Side-chain replacements in a nanobody directed at a (p)ppGpp synthase/HD superfamily hydrolase

The surface covered by the nanobody combines loops rich in glycine and polar residues with helices that present methionine and phenylalanine side chains. It belongs to a (p)ppGpp synthase/HD superfamily hydrolase from Hyphomicrobiales. All structures and binding effects described here are computed predictions, not measurements.

Target sequence: MTYEAQLKKAIDIATKAHEGQSSKTGGPFIDHVRRVAEHVTGEDETLVAWLHDVVEKGPGWTFERLREEGFSQRVIDAVDAMSKRDGEDYFDFVRRSIESPLARPVKRADLTDNLAQMRQMGGDGGKFAEGLRILGETYPA

Starting nanobody sequence: DVQLQESGGGLVQAGGSLRLSCAASGSLDSMDMVGWWRQAPGKEREFVARIEDGTDIALADSVKGRFTISIDSAENTLALQMNRLKPEDTAVYYCFADDGLDYWGQGTQVTVSS

Modelled complex:
């Protein structure tokens, strides 16, 4: 499957999975996903960005279902790294995500977007800012 | 999928008190933000009170000193204690929670008569 075919499929899956979902600023949740995808480079990073919340927040989606759709194990593992597990400490989750070289730039974009959204709501966003600090300390530019 | 259900609304005379409660099907302590918004007839929905990350409380200026927001972790409920109510507090009050997705309750009517 070509990258263009994979990208179209990833967008279609994310659009359907997040249908009817809203982000904290009240807009469609898919707009968060699109912004994350727009802030990464590389083909696999873009696929991971479009899919990064599908398993965690999309009804009926699993990592095996993504494999059945034809995504590589490399992409699926990075989506897994981006997917918070039940009962997982938030900062343990951040550390697990950024250990994946493929997920790391996606996680940076995701944290950045969530921080901006929280601040639009008048919140501090300290949890997301701390996530970005951990990432920058662990993987300095 | 988180379900939110408000209760405790009703009719009260000005100067009175009401306590709103919101039951949640998911852990409120794990949310990025929880709170209360309200909408009066003909107006946009407006912010009332929130808790960020379980600890950082903010209230709208119009309700500071009169309203208190809290989470009961044991009951997994979000509460809004409303004291010294004024007719301008009349609105539908909505429970709100967010874990990256926003979740809204159906709302509970509060009517404050003069």
């Amino acid at each position: 499957m070509t990258y263009e075919a994979q990208l179209k499929k990833a967008i279609d899956i994310a659009t359907k999975a997040h249908e009817g979902q809203s982000s904290k600023t009240g807009g469609p949740f898919i707009d968060h996903v699109r912004r994350v995808a727009e802030h990464v480079t590389g083909e696999d990073e873009t696929l991971v960005a479009w899919l990064h919340d599908v398993v965690e927040k999309g009804p009926g989606w699993t990592f095996e279902r993504l494999r059945e759709e034809g995504f590589s194990q490399r992409v699926i593992d990075a989506v897994d790294a981006m997917s918070k597990r039940d009962g997982e400490d938030y900062f343990d989750f951040v550390r697990r995500s950024i250990e994946s070289p493929l997920a790391r730039p996606v996680k940076r974009a995701d944290l950045t977007d969530n921080l901006a959204q929280m601040r639009q709501m008048g919140g501090d966003g300290g949890k997301f800012a701390e996530g970005l600090r951990i990432l920058g300390e662990t993987y300095p530019a | 999928d988180v379900q939110l259900q408000e209760s405790g609304g009703g009719l009260v005379q000005a100067g009175g008190s009401l306590r709103l409660s919101c039951a949640a099907s998911g852990s409120l302590d794990s949310m990025d933000m929880v709170g209360w918004w309200r909408q009066a007839p003909g107006k946009e929905r407006e912010f009332v009170a929130r808790i960020e990350d379980g600890t950082d409380i903010a209230l709208a200026d119009s309700v500071k000193g009169r309203f208190t927001i809290s989470i009961d972790s044991a009951e997994n409920t979000l509460a809004l204690q409303m004291n010294r109510l004024k007719p301008e507090d009349t609105a539908v009050y909505y429970c709100f929670a967010d874990d990256g997705l926003d979740y809204w309750g159906q709302g509970t009517q509060v009517t404050v008569s003069s």

Residues are numbered sequentially along each chain, not by an antibody scheme. In the starting model, the binder's CDR3 meets the target loop from Q21 to K24, along with F29 and K57. CDR1, CDR2 and framework residue W37 face the target stretch from M118 to F128. Each trial alters the baseline, which is the best design so far and initially the starting nanobody.

Trial 1 makes the replacement D102E in CDR3, where D102 rests against target S22 and S23 and forms a backbone-to-backbone hydrogen bond with S22. With D102E in place, predicted binding stays about level, and the baseline keeps D102. Glutamate makes the same contacts, suggesting that an extra methylene matters little while the charge is unchanged.

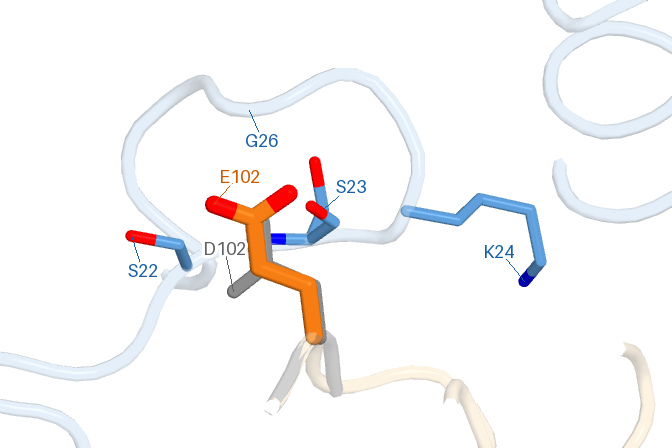
D102E beside target S22, S23, K24 and G26, with the old side chain in gray, the new one in orange and target residues in blue. Dashes in these pictures mark polar contacts in a single prediction; a bond that most other predictions lack is treated as absent in the text.

Trial 2 tests D98I in CDR3, replacing an aspartate that lies against target K24 and forms a salt bridge with it. For this variant, the modelled association is strongly disfavored relative to the baseline, which stays unchanged. The binder cannot be placed reliably on the target, so loss of the salt bridge is only a possible explanation.

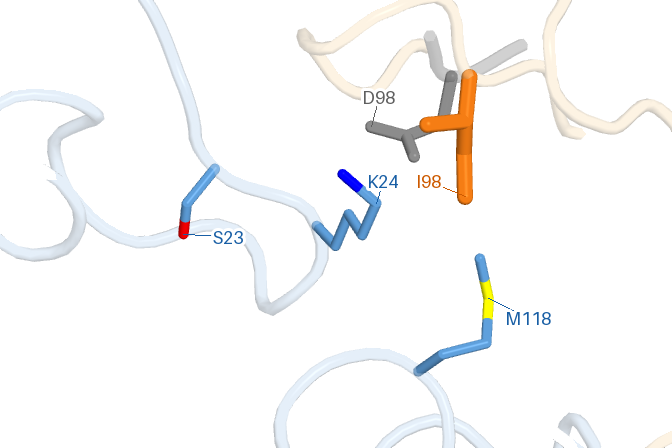
D98I with target S23, K24 and M118.

Trial 3 introduces D102S, removing the carboxylate next to target S22 and S23. The replacement is predicted to tighten binding and joins the baseline. Serine keeps the main-chain bond to S22 and adds hydrogen bonds to the backbone of S22 and S23, although binder D99 loses its salt bridge and hydrogen bond to target K57. A small hydroxyl, able to donate as well as accept, probably suits this loop better than an acid.

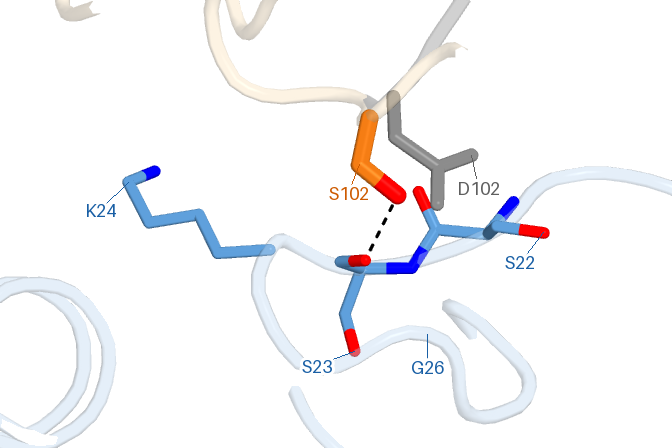
D102S with target S22, S23, K24 and G26.

Trial 4 examines L101F in CDR3, where leucine nestles against target Q21, F29 and K57. The computed effect on binding is highly unfavorable, and L101 stays. No dependable arrangement of the complex emerges. The larger, rigid ring may not fit the space that leucine fills, but there are no contacts to confirm this.

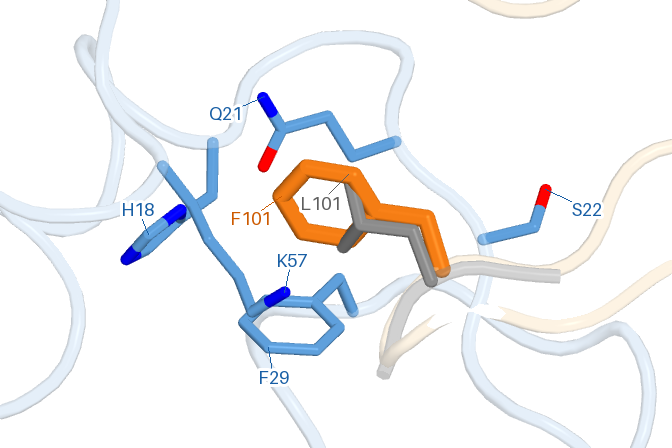
L101F with target H18, Q21, S22, F29 and K57.

Trial 5 applies D98I to the baseline that now carries S102, again removing the acid that paired with target K24 in the starting model. In this variant the predicted interaction is greatly strengthened, and D98I/D102S becomes the baseline. I98 touches target K24, M118 and M121, plausibly joining the lysine's hydrocarbon stem and both methionines in one nonpolar cluster. Hydrogen bonds also appear between binder R45 and the target T25 backbone, and between the binder G100 backbone and K24. The contrast with trial 2 shows that the modelled effect of I98 depends on position 102, perhaps because serine seats CDR3 differently.

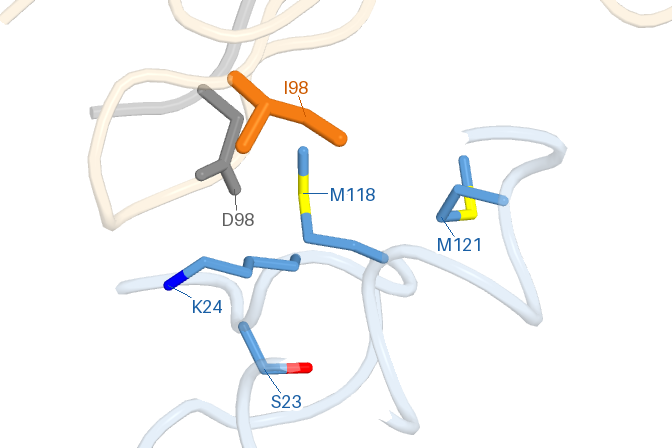
D98I with target S23, K24, M118 and M121.

Trial 6 makes E52Y in CDR2. E52 lies against target G123 and D124 and hydrogen bonds to the backbone of D124 and G125, despite sharing the charge of D124. With E52Y in place, expected binding falls sharply, and E52 is kept. Tyrosine bonds to the target K127 backbone instead, and binder I98 loses contact with M118. Glutamate's hold on the loop seems to outweigh any charge repulsion.

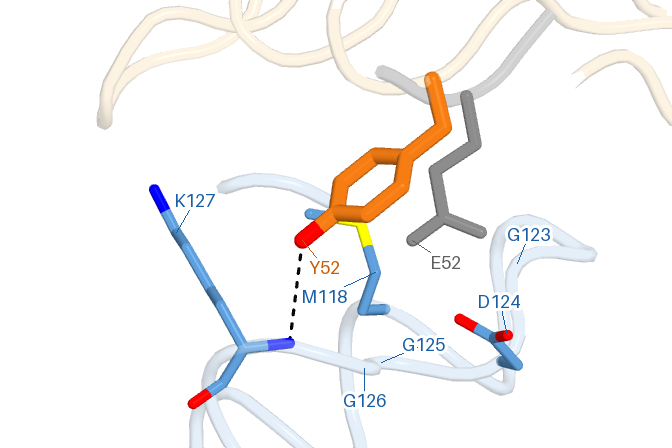
E52Y with target M118 and G123 through K127.

Trial 7 tests M33L in CDR1, where methionine touches target M118, M121 and G123. The predicted association is roughly on par with the baseline, which retains M33. Leucine reaches the same three residues, so either nonpolar chain appears adequate. The hydrogen bonds from binder R45 and G100 disappear, which suggests that neither is decisive.

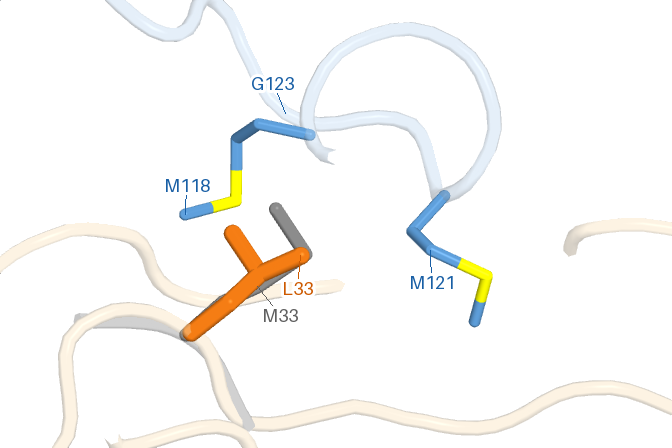
M33L with target M118, M121 and G123.

Trial 8 introduces I98L at the position that spans target K24, M118 and M121. The replacement greatly loosens modelled binding and is not adopted. Leucine keeps K24 and M118 but misses M121, as does binder framework residue W104, and the R45 and G100 hydrogen bonds are lost. Because the two side chains are isomers, shape is the likely cause: branching nearer the backbone may help organize the packing around M121.

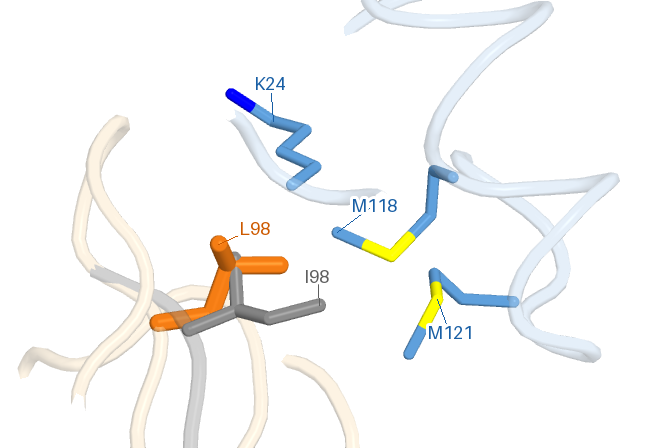
I98L with target K24, M118 and M121.

Trial 9 examines R50K in CDR2. R50 rests on target G122, hydrogen bonds to its backbone and forms a salt bridge with D124. The predicted effect is strongly unfavorable, so R50 remains. Lysine still touches G122 but makes neither polar interaction, and binder R45 loses its bond to T25. Positive charge alone seems insufficient, probably because engaging both partners takes arginine's broad guanidinium group.

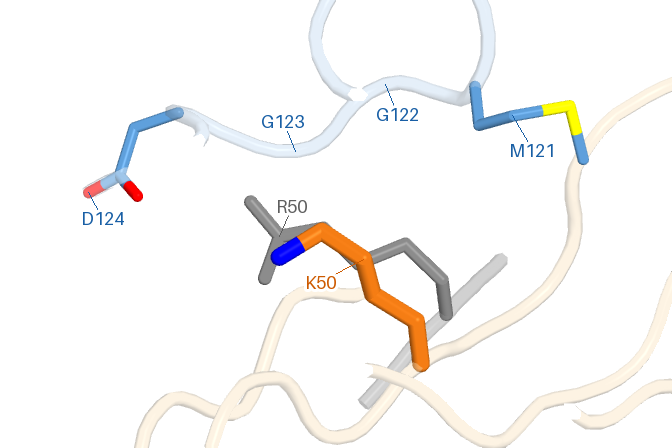
R50K with target M121, G122, G123 and D124.

Trial 10 makes G100N in CDR3, adding a side chain where the glycine backbone bonds to target K24. In the G100N variant the computed interaction is weakened, and glycine is kept. Asparagine hydrogen bonds to target K24 and E56 and touches K57, while binder I98 loses M118 and R45 loses T25. The added contacts may come at the cost of shifting the loop.

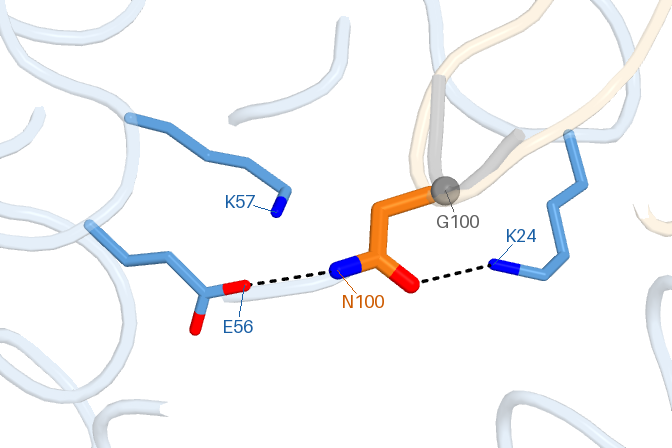
G100N with target K24, E56 and K57.

Trial 11 tests G100P at the same glycine beside target K24. With G100P in place, predicted binding falls, and the baseline is unchanged. Proline preserves the backbone bond to K24 and adds contact with K57, while the binder R45 bond is lost. These contacts do not readily explain the decline. Together with G100N, it suggests that the loop benefits from glycine's small size or conformational freedom.

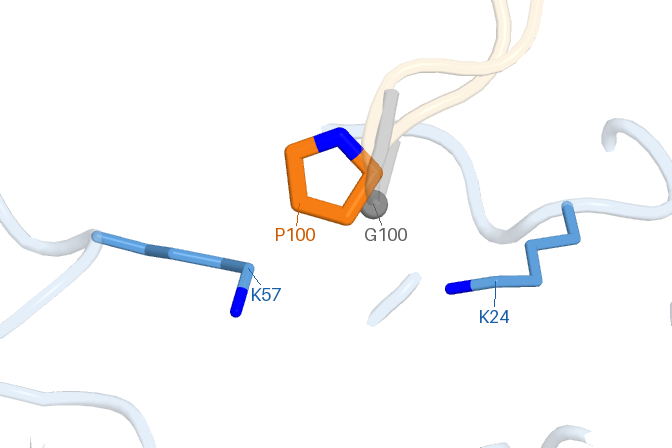
G100P with target K24 and K57.

Trial 12 introduces S102A. In the current baseline, S102 pairs with target S22 through the main chain, hydrogen bonds to the backbone of S23 and G26, and touches K24. The replacement is expected to loosen binding greatly and is set aside. Alanine retains the S22 and K24 contacts but loses the bonds to S23 and G26, and binder R45 releases T25. Since alanine is serine without its hydroxyl, that group probably accounts for much of the difference.

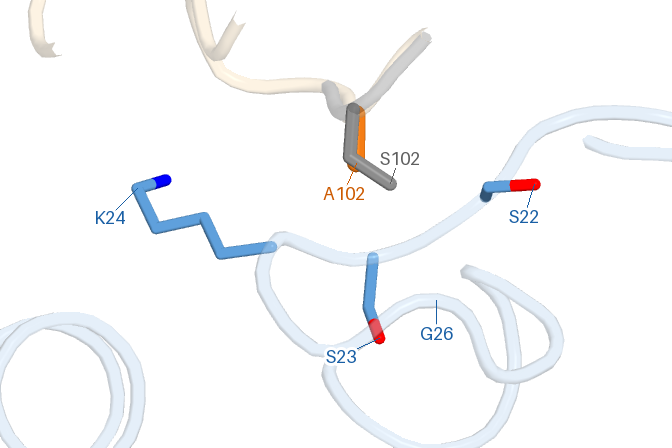
S102A with target S22, S23, K24 and G26.

Trial 13 examines F96L at the start of CDR3, where the ring lies against target M121. The modelled effect on binding is unfavorable, and F96 stays. Leucine only grazes M121, binder W104 loses it, and the R45 bond disappears, although binder D32 gains contact with M118. The smaller side chain likely leaves M121 less well covered.

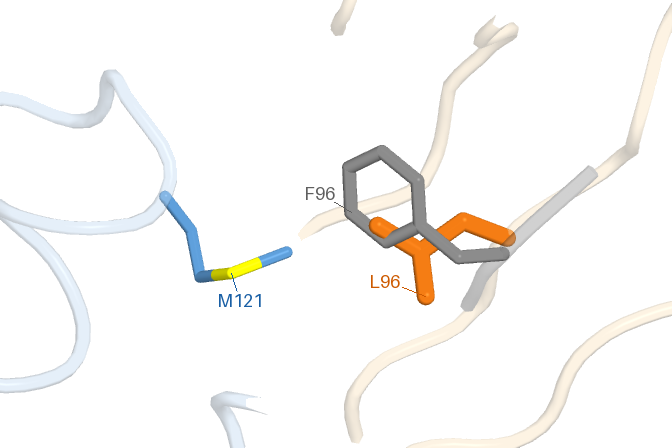
F96L with target M121.

Trial 14 makes S102M, exchanging the hydroxyl that bonds to target S23 and G26 for a long thioether. In this variant the predicted interaction is much weakened, and serine is retained. Methionine keeps the main-chain bond to S22 but gives up the other loop contacts and reaches target M121, which binder W104 no longer touches. The new nonpolar contact apparently cannot make up for these losses.

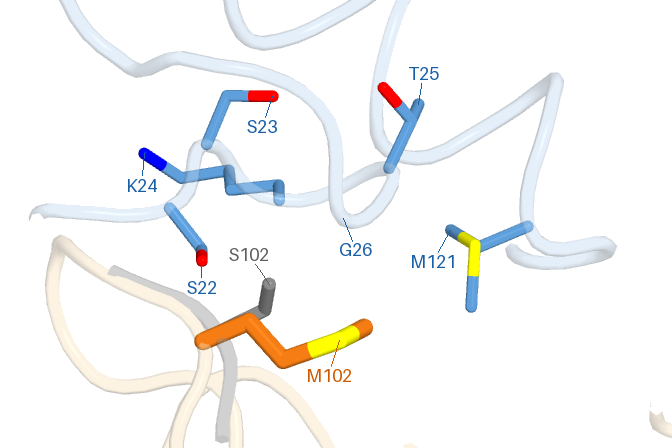
S102M with target S22 through G26 and M121.

Trial 15 tests S102L, putting a branched hydrocarbon where serine engages target S22, S23, K24 and G26. The computed association is disfavored relative to the baseline, so S102 remains. Leucine holds only the S22 bond and the K24 contact. Binder F96 and W104 both lose M121 and R45 loses T25, while D32 gains M118. The missing hydroxyl is again a likely cause, though the contacts do not explain why leucine costs less than alanine or methionine.

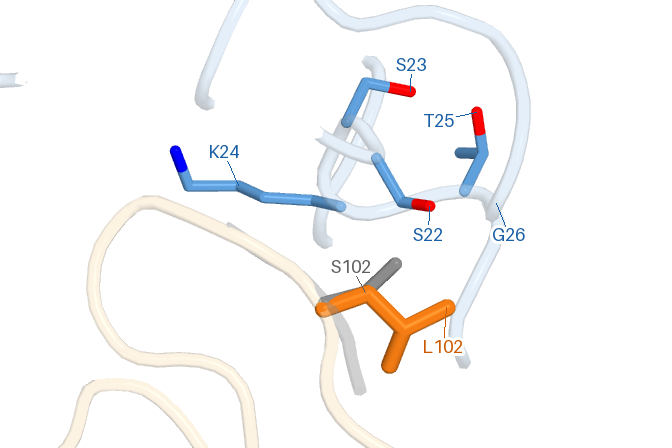
S102L with target S22 through G26.

Trial 16 introduces F96W, enlarging the ring that meets target M121. The replacement markedly loosens predicted binding and is not carried forward. Tryptophan still touches M121, but binder M33 and W104 no longer do, and the R45 bond is lost. The indole probably crowds out its neighbors, so phenylalanine appears better sized than either leucine or tryptophan.

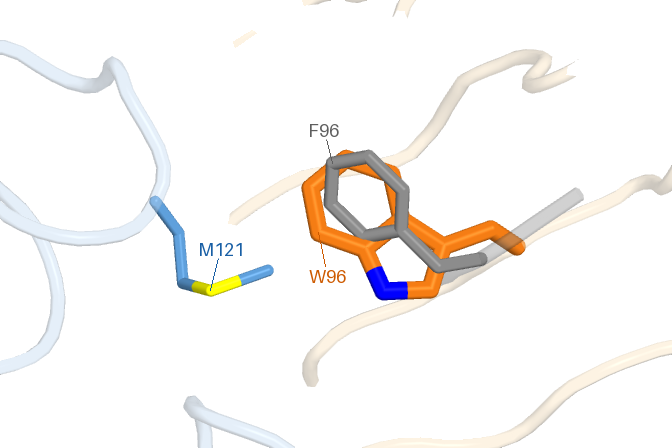
F96W with target M121.

Trial 17 examines E52I, replacing the glutamate that bonds to the backbone of target D124 and G125. The predicted effect on binding is highly unfavorable, and E52 stays. Isoleucine touches only G123, and binder I98 loses M118. As with tyrosine, relieving the charge repulsion does not seem to repay the lost hydrogen bonds.

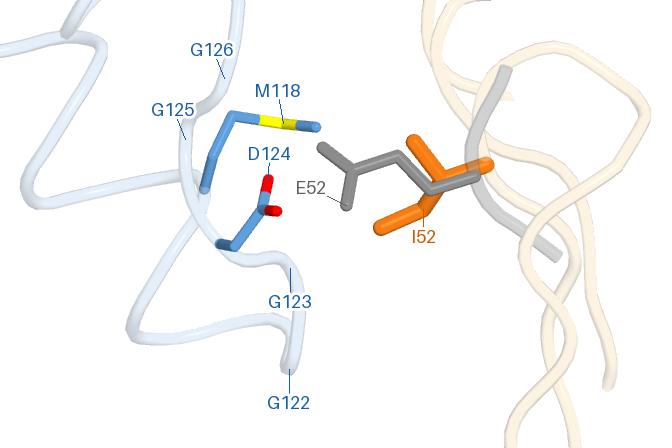
E52I with target M118 and G122 through G126.

The best design overall is D98I/D102S. Its interface is modelled with confidence, and it is predicted to bind far better than the starting nanobody.

Final sequence: DVQLQESGGGLVQAGGSLRLSCAASGSLDSMDMVGWWRQAPGKEREFVARIEDGTDIALADSVKGRFTISIDSAENTLALQMNRLKPEDTAVYYCFAIDGLSYWGQGTQVTVSS

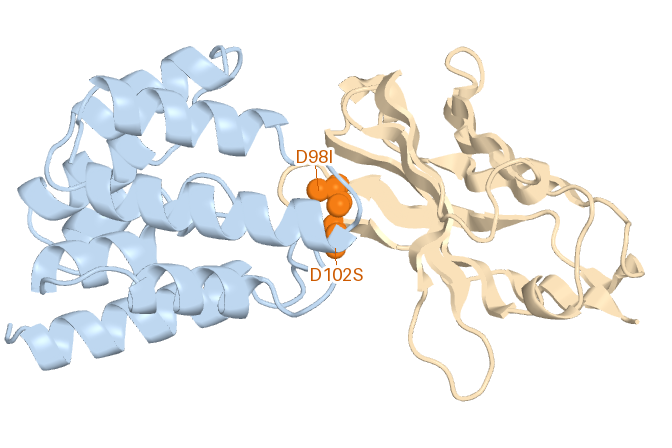
The whole final complex, with the target in pale blue, the binder in pale orange and the side chains that differ from the start as orange spheres.

The predictions favor a binder that fits nonpolar side chains closely around target M118 and M121 and hydrogen bonds to the backbone of the two nearby loops. In the binder, the nonpolar group comprises I98, F96, methionine or leucine at position 33, and framework residues W37 and W104. Shape matters here, and every variant that loses the contact between W104 and target M121 fares worse. Isoleucine at 98 is favored alongside S102 but disfavored alongside D102, so a replacement rejected in one background can merit retesting in another.

For the polar contacts, the predictions favor serine at binder position 102 against the target's S22 to G26 loop, and arginine at 50 with glutamate at 52 against G122 to G125. They also favor keeping glycine at 100 and leucine at 101. They weigh against nonpolar residues at 102, tyrosine or isoleucine at 52, lysine at 50, leucine at 96 or 98, and bulkier side chains at 96, 100 or 101.